The target is lysophospholipase L1 from Cognatishimia, or possibly one domain of that protein. The site addressed here lies along one of its helices and spreads onto the neighbouring strand and loops. The binder was a helical miniprotein of 65 residues.

Target sequence: MTEKRVLCFGDSNTWGSIPATGKRHPRGVRWVSRLGQVLGEEWDVVSEGLSGRTATGLDPVMRLNSAYDDLSVALRSHKPIDHVVLMLGTNDFKRRFGLSEFDIAAGLAHLIDLVLKSDEVVGDDASRLILVAPLSIRLDGALDPDQRDRRRLEFSDAVGISERLPSRLALLAEEKGCAFLDPNATLQASEVDAIHWDAETHIAFAELVASQLKN

Starting binder sequence: MSEWVRQLLIDIAGVAYRRKKSKKNRKVKQNVLNSLIVRALKQAKKEGILEEVKRIVEEILKIYS

All the structures and binding effects described here were predicted by computation, and none was measured.

In the starting model, the binder's first helix lay against the target helix, from Trp4 beside the target's Glu163 and Arg164 to Arg18 beside Glu174. Between them, the binder's Asp11 formed a salt bridge with the target's Arg168. The second binder helix ran along the same target helix and also reached Gly177, Cys178, Phe180, Asp182 and Asn184. Each round made swaps in the best design so far, called the template, and was judged against it.

Round 1 swapped arginine 18 to lysine and valine 32 to leucine, and the modelled interface deteriorated sharply. In the template, Arg18 had leaned on the target's Glu174 and formed a salt bridge with it, while Val32 sat against Ala170 and Glu174. The variant could not be placed reliably on the target. Lysine keeps the charge but offers fewer hydrogen bonds than arginine, and leucine needs more room than valine, so either swap could have been responsible.

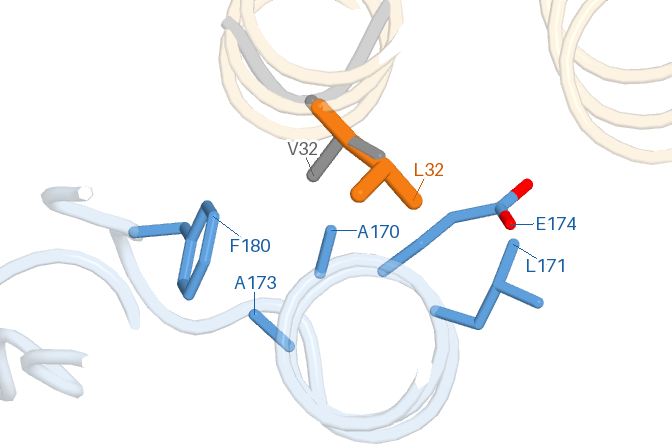
Valine 32 to leucine, laid onto the template's pose near the target's Ala170, Glu174 and Phe180, with the old side chain in gray, the new one in orange and target residues in blue. These views use one predicted model apiece and draw its polar contacts as dashes; some don't hold up in repeat predictions, and the text doesn't count them.

In round 2, valine 15 to histidine caused a large deterioration in the modelled interface. Val15, on the first helix, had also rested against the target's Glu174, and with histidine there the binder's position became uncertain. A glutamate has a short hydrocarbon stretch behind its charged tip that a small nonpolar neighbour can cover. A larger, polar ring probably suited that job poorly.

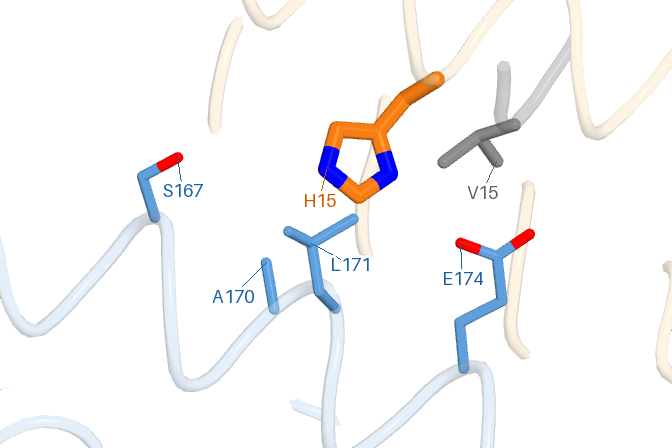
Valine 15 to histidine, with the target's Ser167, Ala170, Leu171 and Glu174.

Lysine 29 to methionine followed in round 3, and the modelled interface deteriorated badly. Lys29 had lain against the target's Glu174 from the second helix, whereas the variant had no dependable binding position. Methionine is similarly long and flexible but uncharged, which suggests that positive charge near Glu174 mattered even without a direct salt bridge.

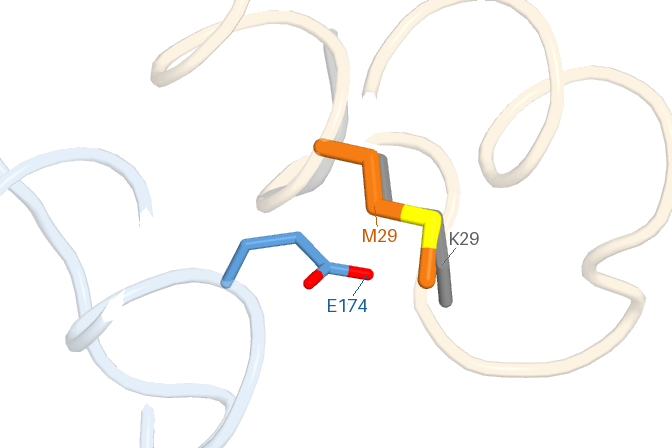
Lysine 29 to methionine, beside the target's Glu174.

Round 4 paired arginine 18 to histidine with lysine 42 to glutamate, and the modelled interface deteriorated steeply. Arg18 had been paired with the target's Glu174, and Lys42 had hydrogen bonded to the backbone of Asn184. No trustworthy arrangement emerged for the variant. Histidine is shorter than arginine and mostly neutral, and glutamate cannot donate a hydrogen bond as lysine does, so both interactions may have suffered.

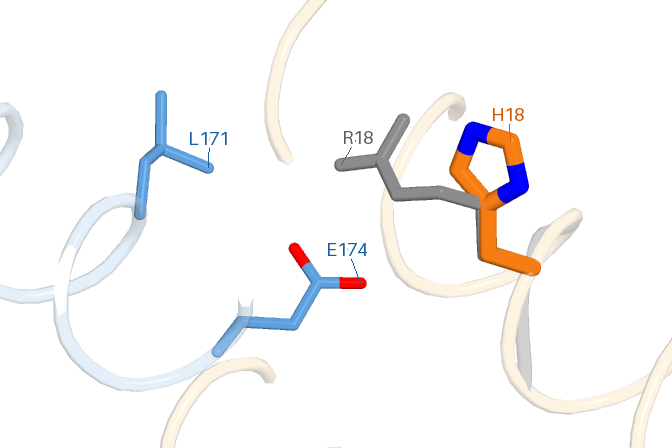
Arginine 18 to histidine, laid onto the template's pose near the target's Leu171 and Glu174.

With tryptophan 4 to phenylalanine and isoleucine 49 to valine in round 5, the modelled interface improved. Trp4 had touched the target's Glu163 and Arg164, while the smaller Phe4 rested on Arg164 alone. Position 49, in the third helix, had no consistent contact with the target before or after. Elsewhere, the binder's Arg39 lost its contact with Pro166 and its salt bridge to Asp182, and was left grazing Glu163. These losses do not explain the gain, and neither swap can be credited alone. Both were carried forward in the new template.

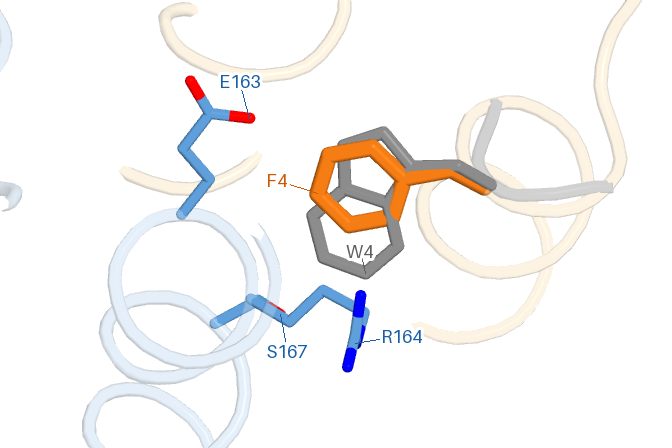
Tryptophan 4 to phenylalanine, with the target's Glu163, Arg164 and Ser167.

Round 6 tried arginine 18 to tyrosine and arginine 39 to histidine, and the modelled interface deteriorated greatly. Tyr18 gave up the salt bridge to Glu174 and found no lasting partner. His39 sat against the target's Pro166 and Asn184 and hydrogen bonded to Asp182, where Arg39 had only brushed Glu163.

Other contacts shifted too. The binder's Asn31 and Ser35 gained hydrogen bonds to Gln212 and Asp182, respectively, and Lys29 traded its packing on Glu174 for a salt bridge. However, Val15 came away from Glu174 and Val28 from Gly177. The new polar contacts apparently could not make up for what was lost around Glu174.

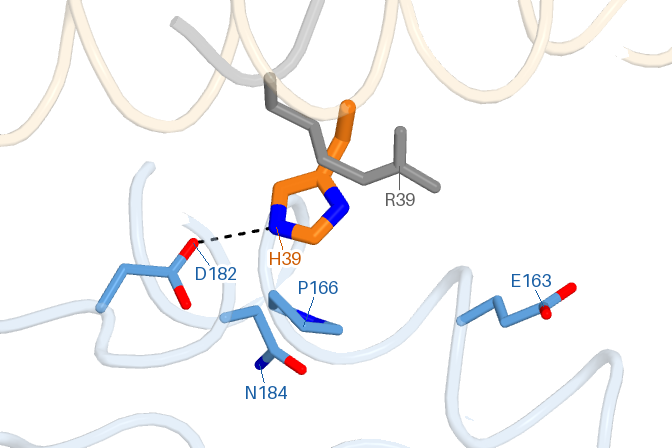
Arginine 39 to histidine, with the target's Glu163, Pro166, Asp182 and Asn184.

Valine 15 to asparagine, in round 7, brought a severe deterioration of the modelled interface. Val15 had been nestled against the target's Glu174, but the variant had no convincing placement. Asparagine is close to valine in size, so bulk alone was unlikely to explain both this result and the histidine one. The position more probably needed a nonpolar side chain.

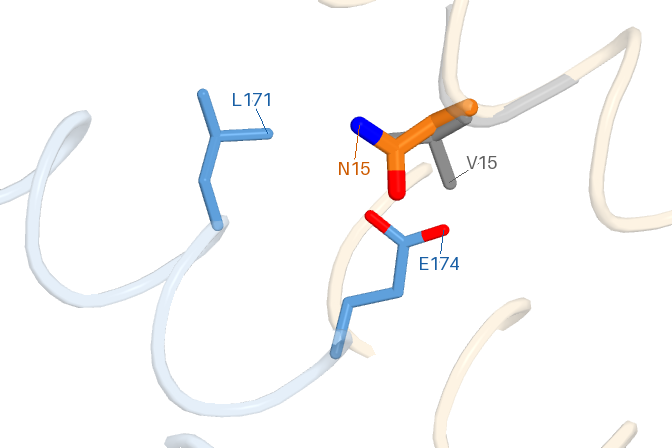
Valine 15 to asparagine, laid onto the template's pose near the target's Leu171 and Glu174.

Round 8 combined lysine 29 to arginine with serine 35 to alanine, and the modelled interface was essentially unchanged. Arg29 kept the packing on the target's Glu174 and added a salt bridge to it. Ala35 rested on Phe180 just as serine had, suggesting that this contact did not need the hydroxyl group. The template stayed as it was.

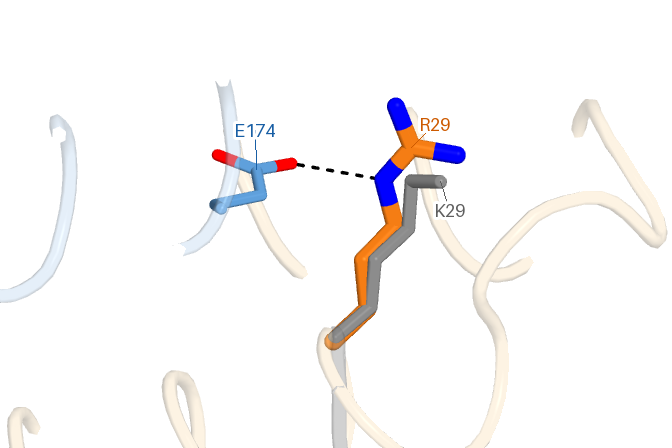
Lysine 29 to arginine, next to the target's Glu174.

When round 9 swapped arginine 18 to glutamate and lysine 29 to glutamate, the modelled interface deteriorated drastically. Both original residues had been positive charges beside the target's Glu174, and without them the binder's location was unresolved. Surrounding an acidic residue with more acids would be expected to turn attraction into repulsion.

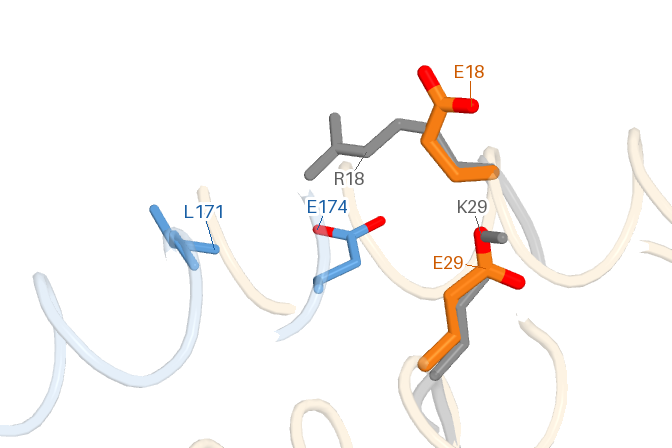
Arginine 18 to glutamate and lysine 29 to glutamate, laid onto the template's pose near the target's Leu171 and Glu174.

In round 10, isoleucine 63 to leucine left the modelled interface about the same. Neither residue engaged the target consistently from this spot near the end of the third helix. Such a conservative swap away from the site presumably had little to alter, and it was not kept.

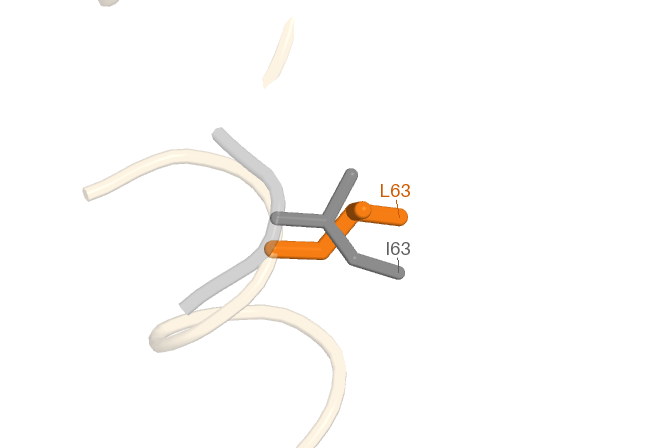
Isoleucine 63 to leucine, with no target residue close enough to be drawn.

Round 11 swapped phenylalanine 4 to methionine and glutamine 7 to threonine, and the modelled interface held steady. Met4 lay against the target's Glu163 instead of Arg164, and Thr7 only skimmed Arg168, as glutamine had. The binder's Arg39 recovered its contact with Pro166 and its salt bridge to Asp182, and Lys42 gained a hydrogen bond to the backbone of Ala185. These additions gave no net benefit, so the template was retained. Position 4 seemed able to manage without an aromatic ring.

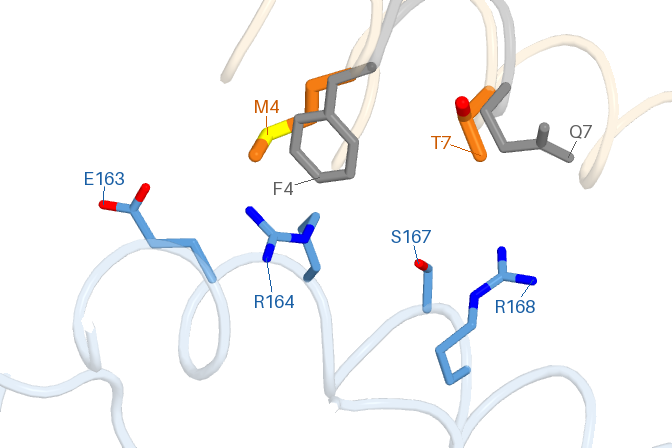
Phenylalanine 4 to methionine and glutamine 7 to threonine, with the target's Glu163, Arg164, Ser167 and Arg168.

After valine 32 to tryptophan in round 12, the modelled interface deteriorated markedly. Val32 had fitted against the target's Ala170 and Glu174, and the variant could not be positioned with any certainty. The large indole ring probably had no room where the helices met. Crowding would also fit the leucine result in round 1, although another swap accompanied that one.

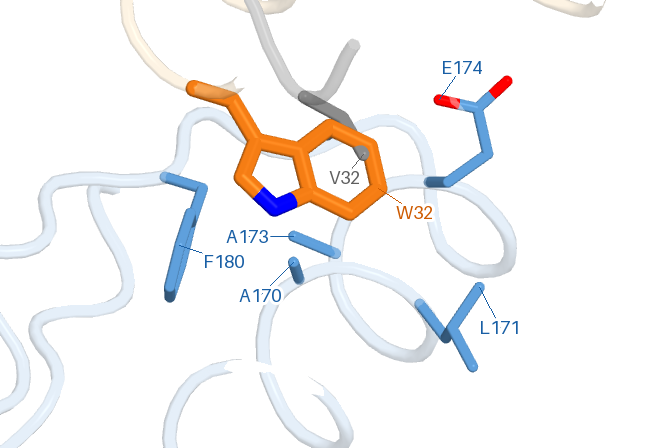
Valine 32 to tryptophan, with the target's Ala170, Leu171, Ala173, Glu174 and Phe180.

Round 13 made lysine 29 to arginine on its own, with no appreciable change in the modelled interface. Arginine again preserved the packing on the target's Glu174 and added a salt bridge, and the swap was not adopted. Set beside the methionine and glutamate variants, this suggested that positive charge was what counted here and that either basic residue could supply it.

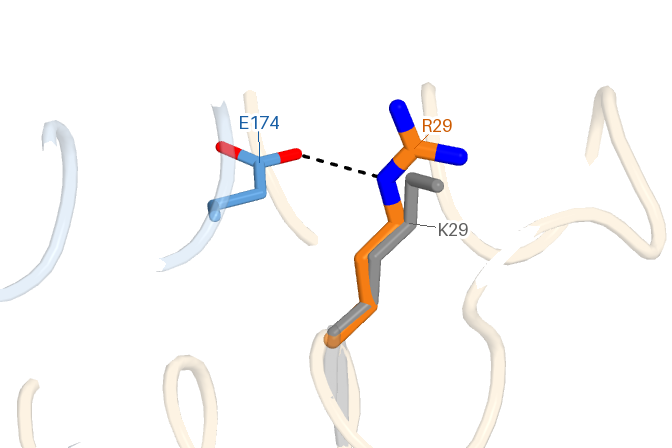
Lysine 29 to arginine as a single swap, beside the target's Glu174.

Leucine 8 to tyrosine and arginine 39 to glutamine came together in round 14, and the modelled interface remained comparable. Tyr8 settled on the target's Ser167, which leucine had scarcely reached. Gln39 exchanged arginine's faint contact with Glu163 for packing on Pro166 and Ser167, along with a hydrogen bond to the Ser167 backbone. The binder's Phe4 also picked up Glu163. The cost of partly burying polar groups may have offset the closer fit, and neither swap was kept.

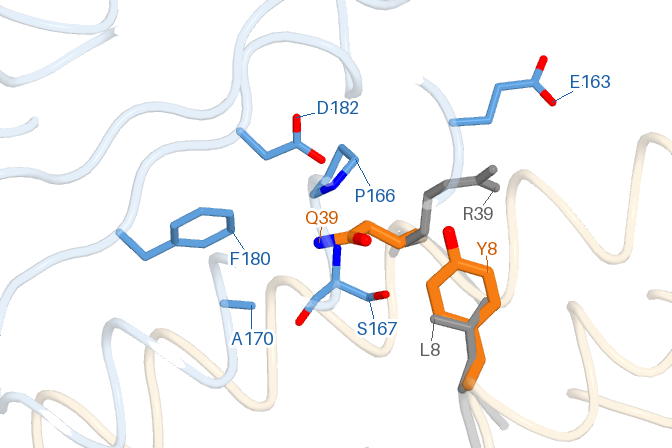
Arginine 39 to glutamine and leucine 8 to tyrosine, with the target's Glu163, Pro166, Ser167 and Asp182.

In round 15, leucine 8 to alanine with arginine 39 to histidine made little difference to the modelled interface. Ala8 lost leucine's marginal contact with the target's Ser167, while His39 again met Pro166 and Asn184 and hydrogen bonded to Asp182. The binder's Ser35 gained packing and a hydrogen bond with Asp182, Leu36 reached Leu171, and Val28 left Gly177. The template did not change. Because histidine 39 was tolerated here, tyrosine 18 was the likelier cause of the decline in round 6.

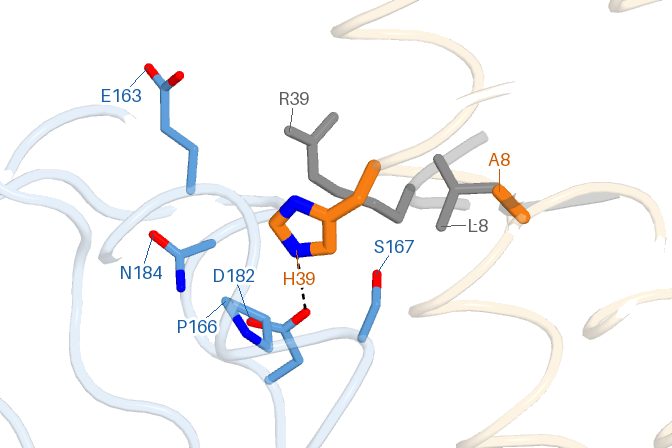
Arginine 39 to histidine and leucine 8 to alanine, with the target's Pro166, Ser167, Asp182 and Asn184.

Round 16 swapped asparagine 31 to isoleucine and serine 35 to tyrosine, and the modelled interface deteriorated. Asn31 had hydrogen bonded to the backbone of the target's Phe180, but Ile31 made no stable contact. Where serine had touched only Phe180, Tyr35 spread over Pro166, Ala170, Phe180 and Asp182 and hydrogen bonded to Asp182. Meanwhile the binder's Leu36 lost Ala170, and Lys42 lost its bond to the Asn184 backbone. The ring may have nudged the second helix out of place, though the missing Asn31 bond could equally have been to blame.

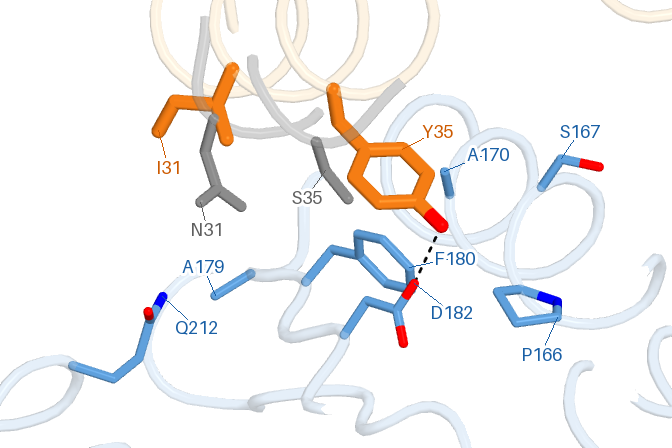
Serine 35 to tyrosine and asparagine 31 to isoleucine, with the target's Pro166, Ala170, Phe180 and Asp182.

Arginine 39 to isoleucine was the swap in round 17, and the modelled interface improved. Arg39 had made only glancing contact with the target's Glu163, whereas Ile39 sat against Pro166 and Ser167. Proline's ring offers a nonpolar surface that a compact, branched hydrocarbon can cover well. Glutamine and histidine had also reached Pro166, each alongside another swap and without a gain, so isoleucine's advantage plausibly lay in doing so without burying polar groups. This variant became the template.

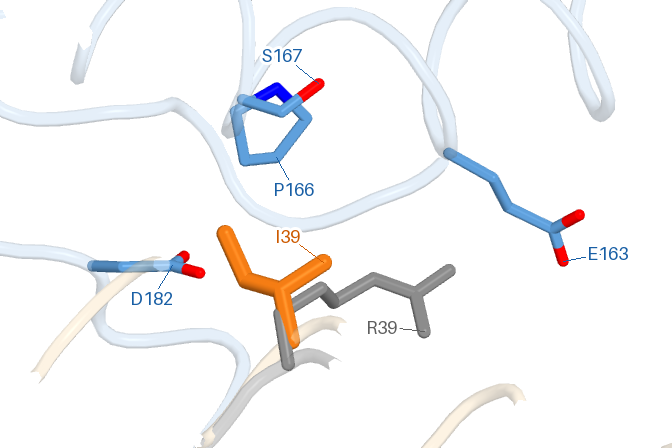
Arginine 39 to isoleucine, with the target's Glu163, Pro166, Ser167 and Asp182.

That design was the best overall, and its modelled interface was greatly improved over the start and confidently predicted. It carried tryptophan 4 to phenylalanine, arginine 39 to isoleucine and isoleucine 49 to valine. In its model, the binder's Val38 also rested on the target's Ala185, and Lys46 formed a salt bridge with Glu163.

Final binder sequence: MSEFVRQLLIDIAGVAYRRKKSKKNRKVKQNVLNSLIVIALKQAKKEGVLEEVKRIVEEILKIYS

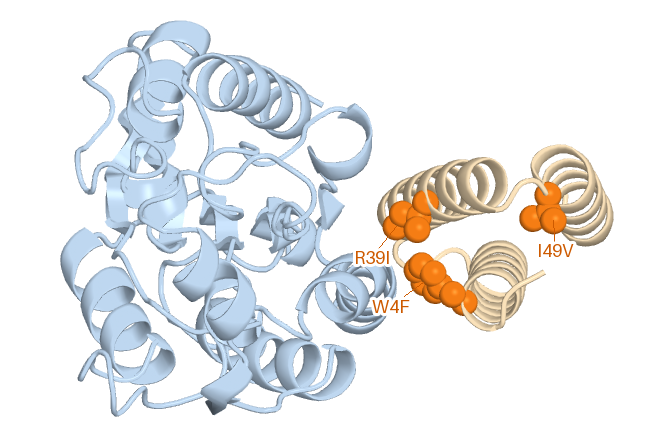
The whole final complex, with the target in pale blue, the binder in pale orange and the side chains that differ from the start as orange spheres.

For this target, the predictions favor a close-fitting collar around Glu174: small nonpolar side chains at binder positions 15 and 32, arginine at 18, and lysine or arginine at 29. They disfavor polar residues at 15, bulk at 32 and loss of positive charge beside Glu174. Every variant lacking Arg18 fared much worse, though each also carried a second swap.

Farther along, the predictions favor isoleucine at binder position 39 over the target's Pro166, and accept phenylalanine or methionine at 4. More tentatively, they support a small residue at 35 against Phe180 and keeping the backbone hydrogen bonds made by the binder's Asn31 and Lys42. The binder's Asp11, Val28 and Leu36 remained part of the interface but were never varied. Extra salt bridges and hydrogen bonds repeatedly brought no predicted gain, so the models favor a snug fit that leaves the Glu174 collar intact over simply adding contacts.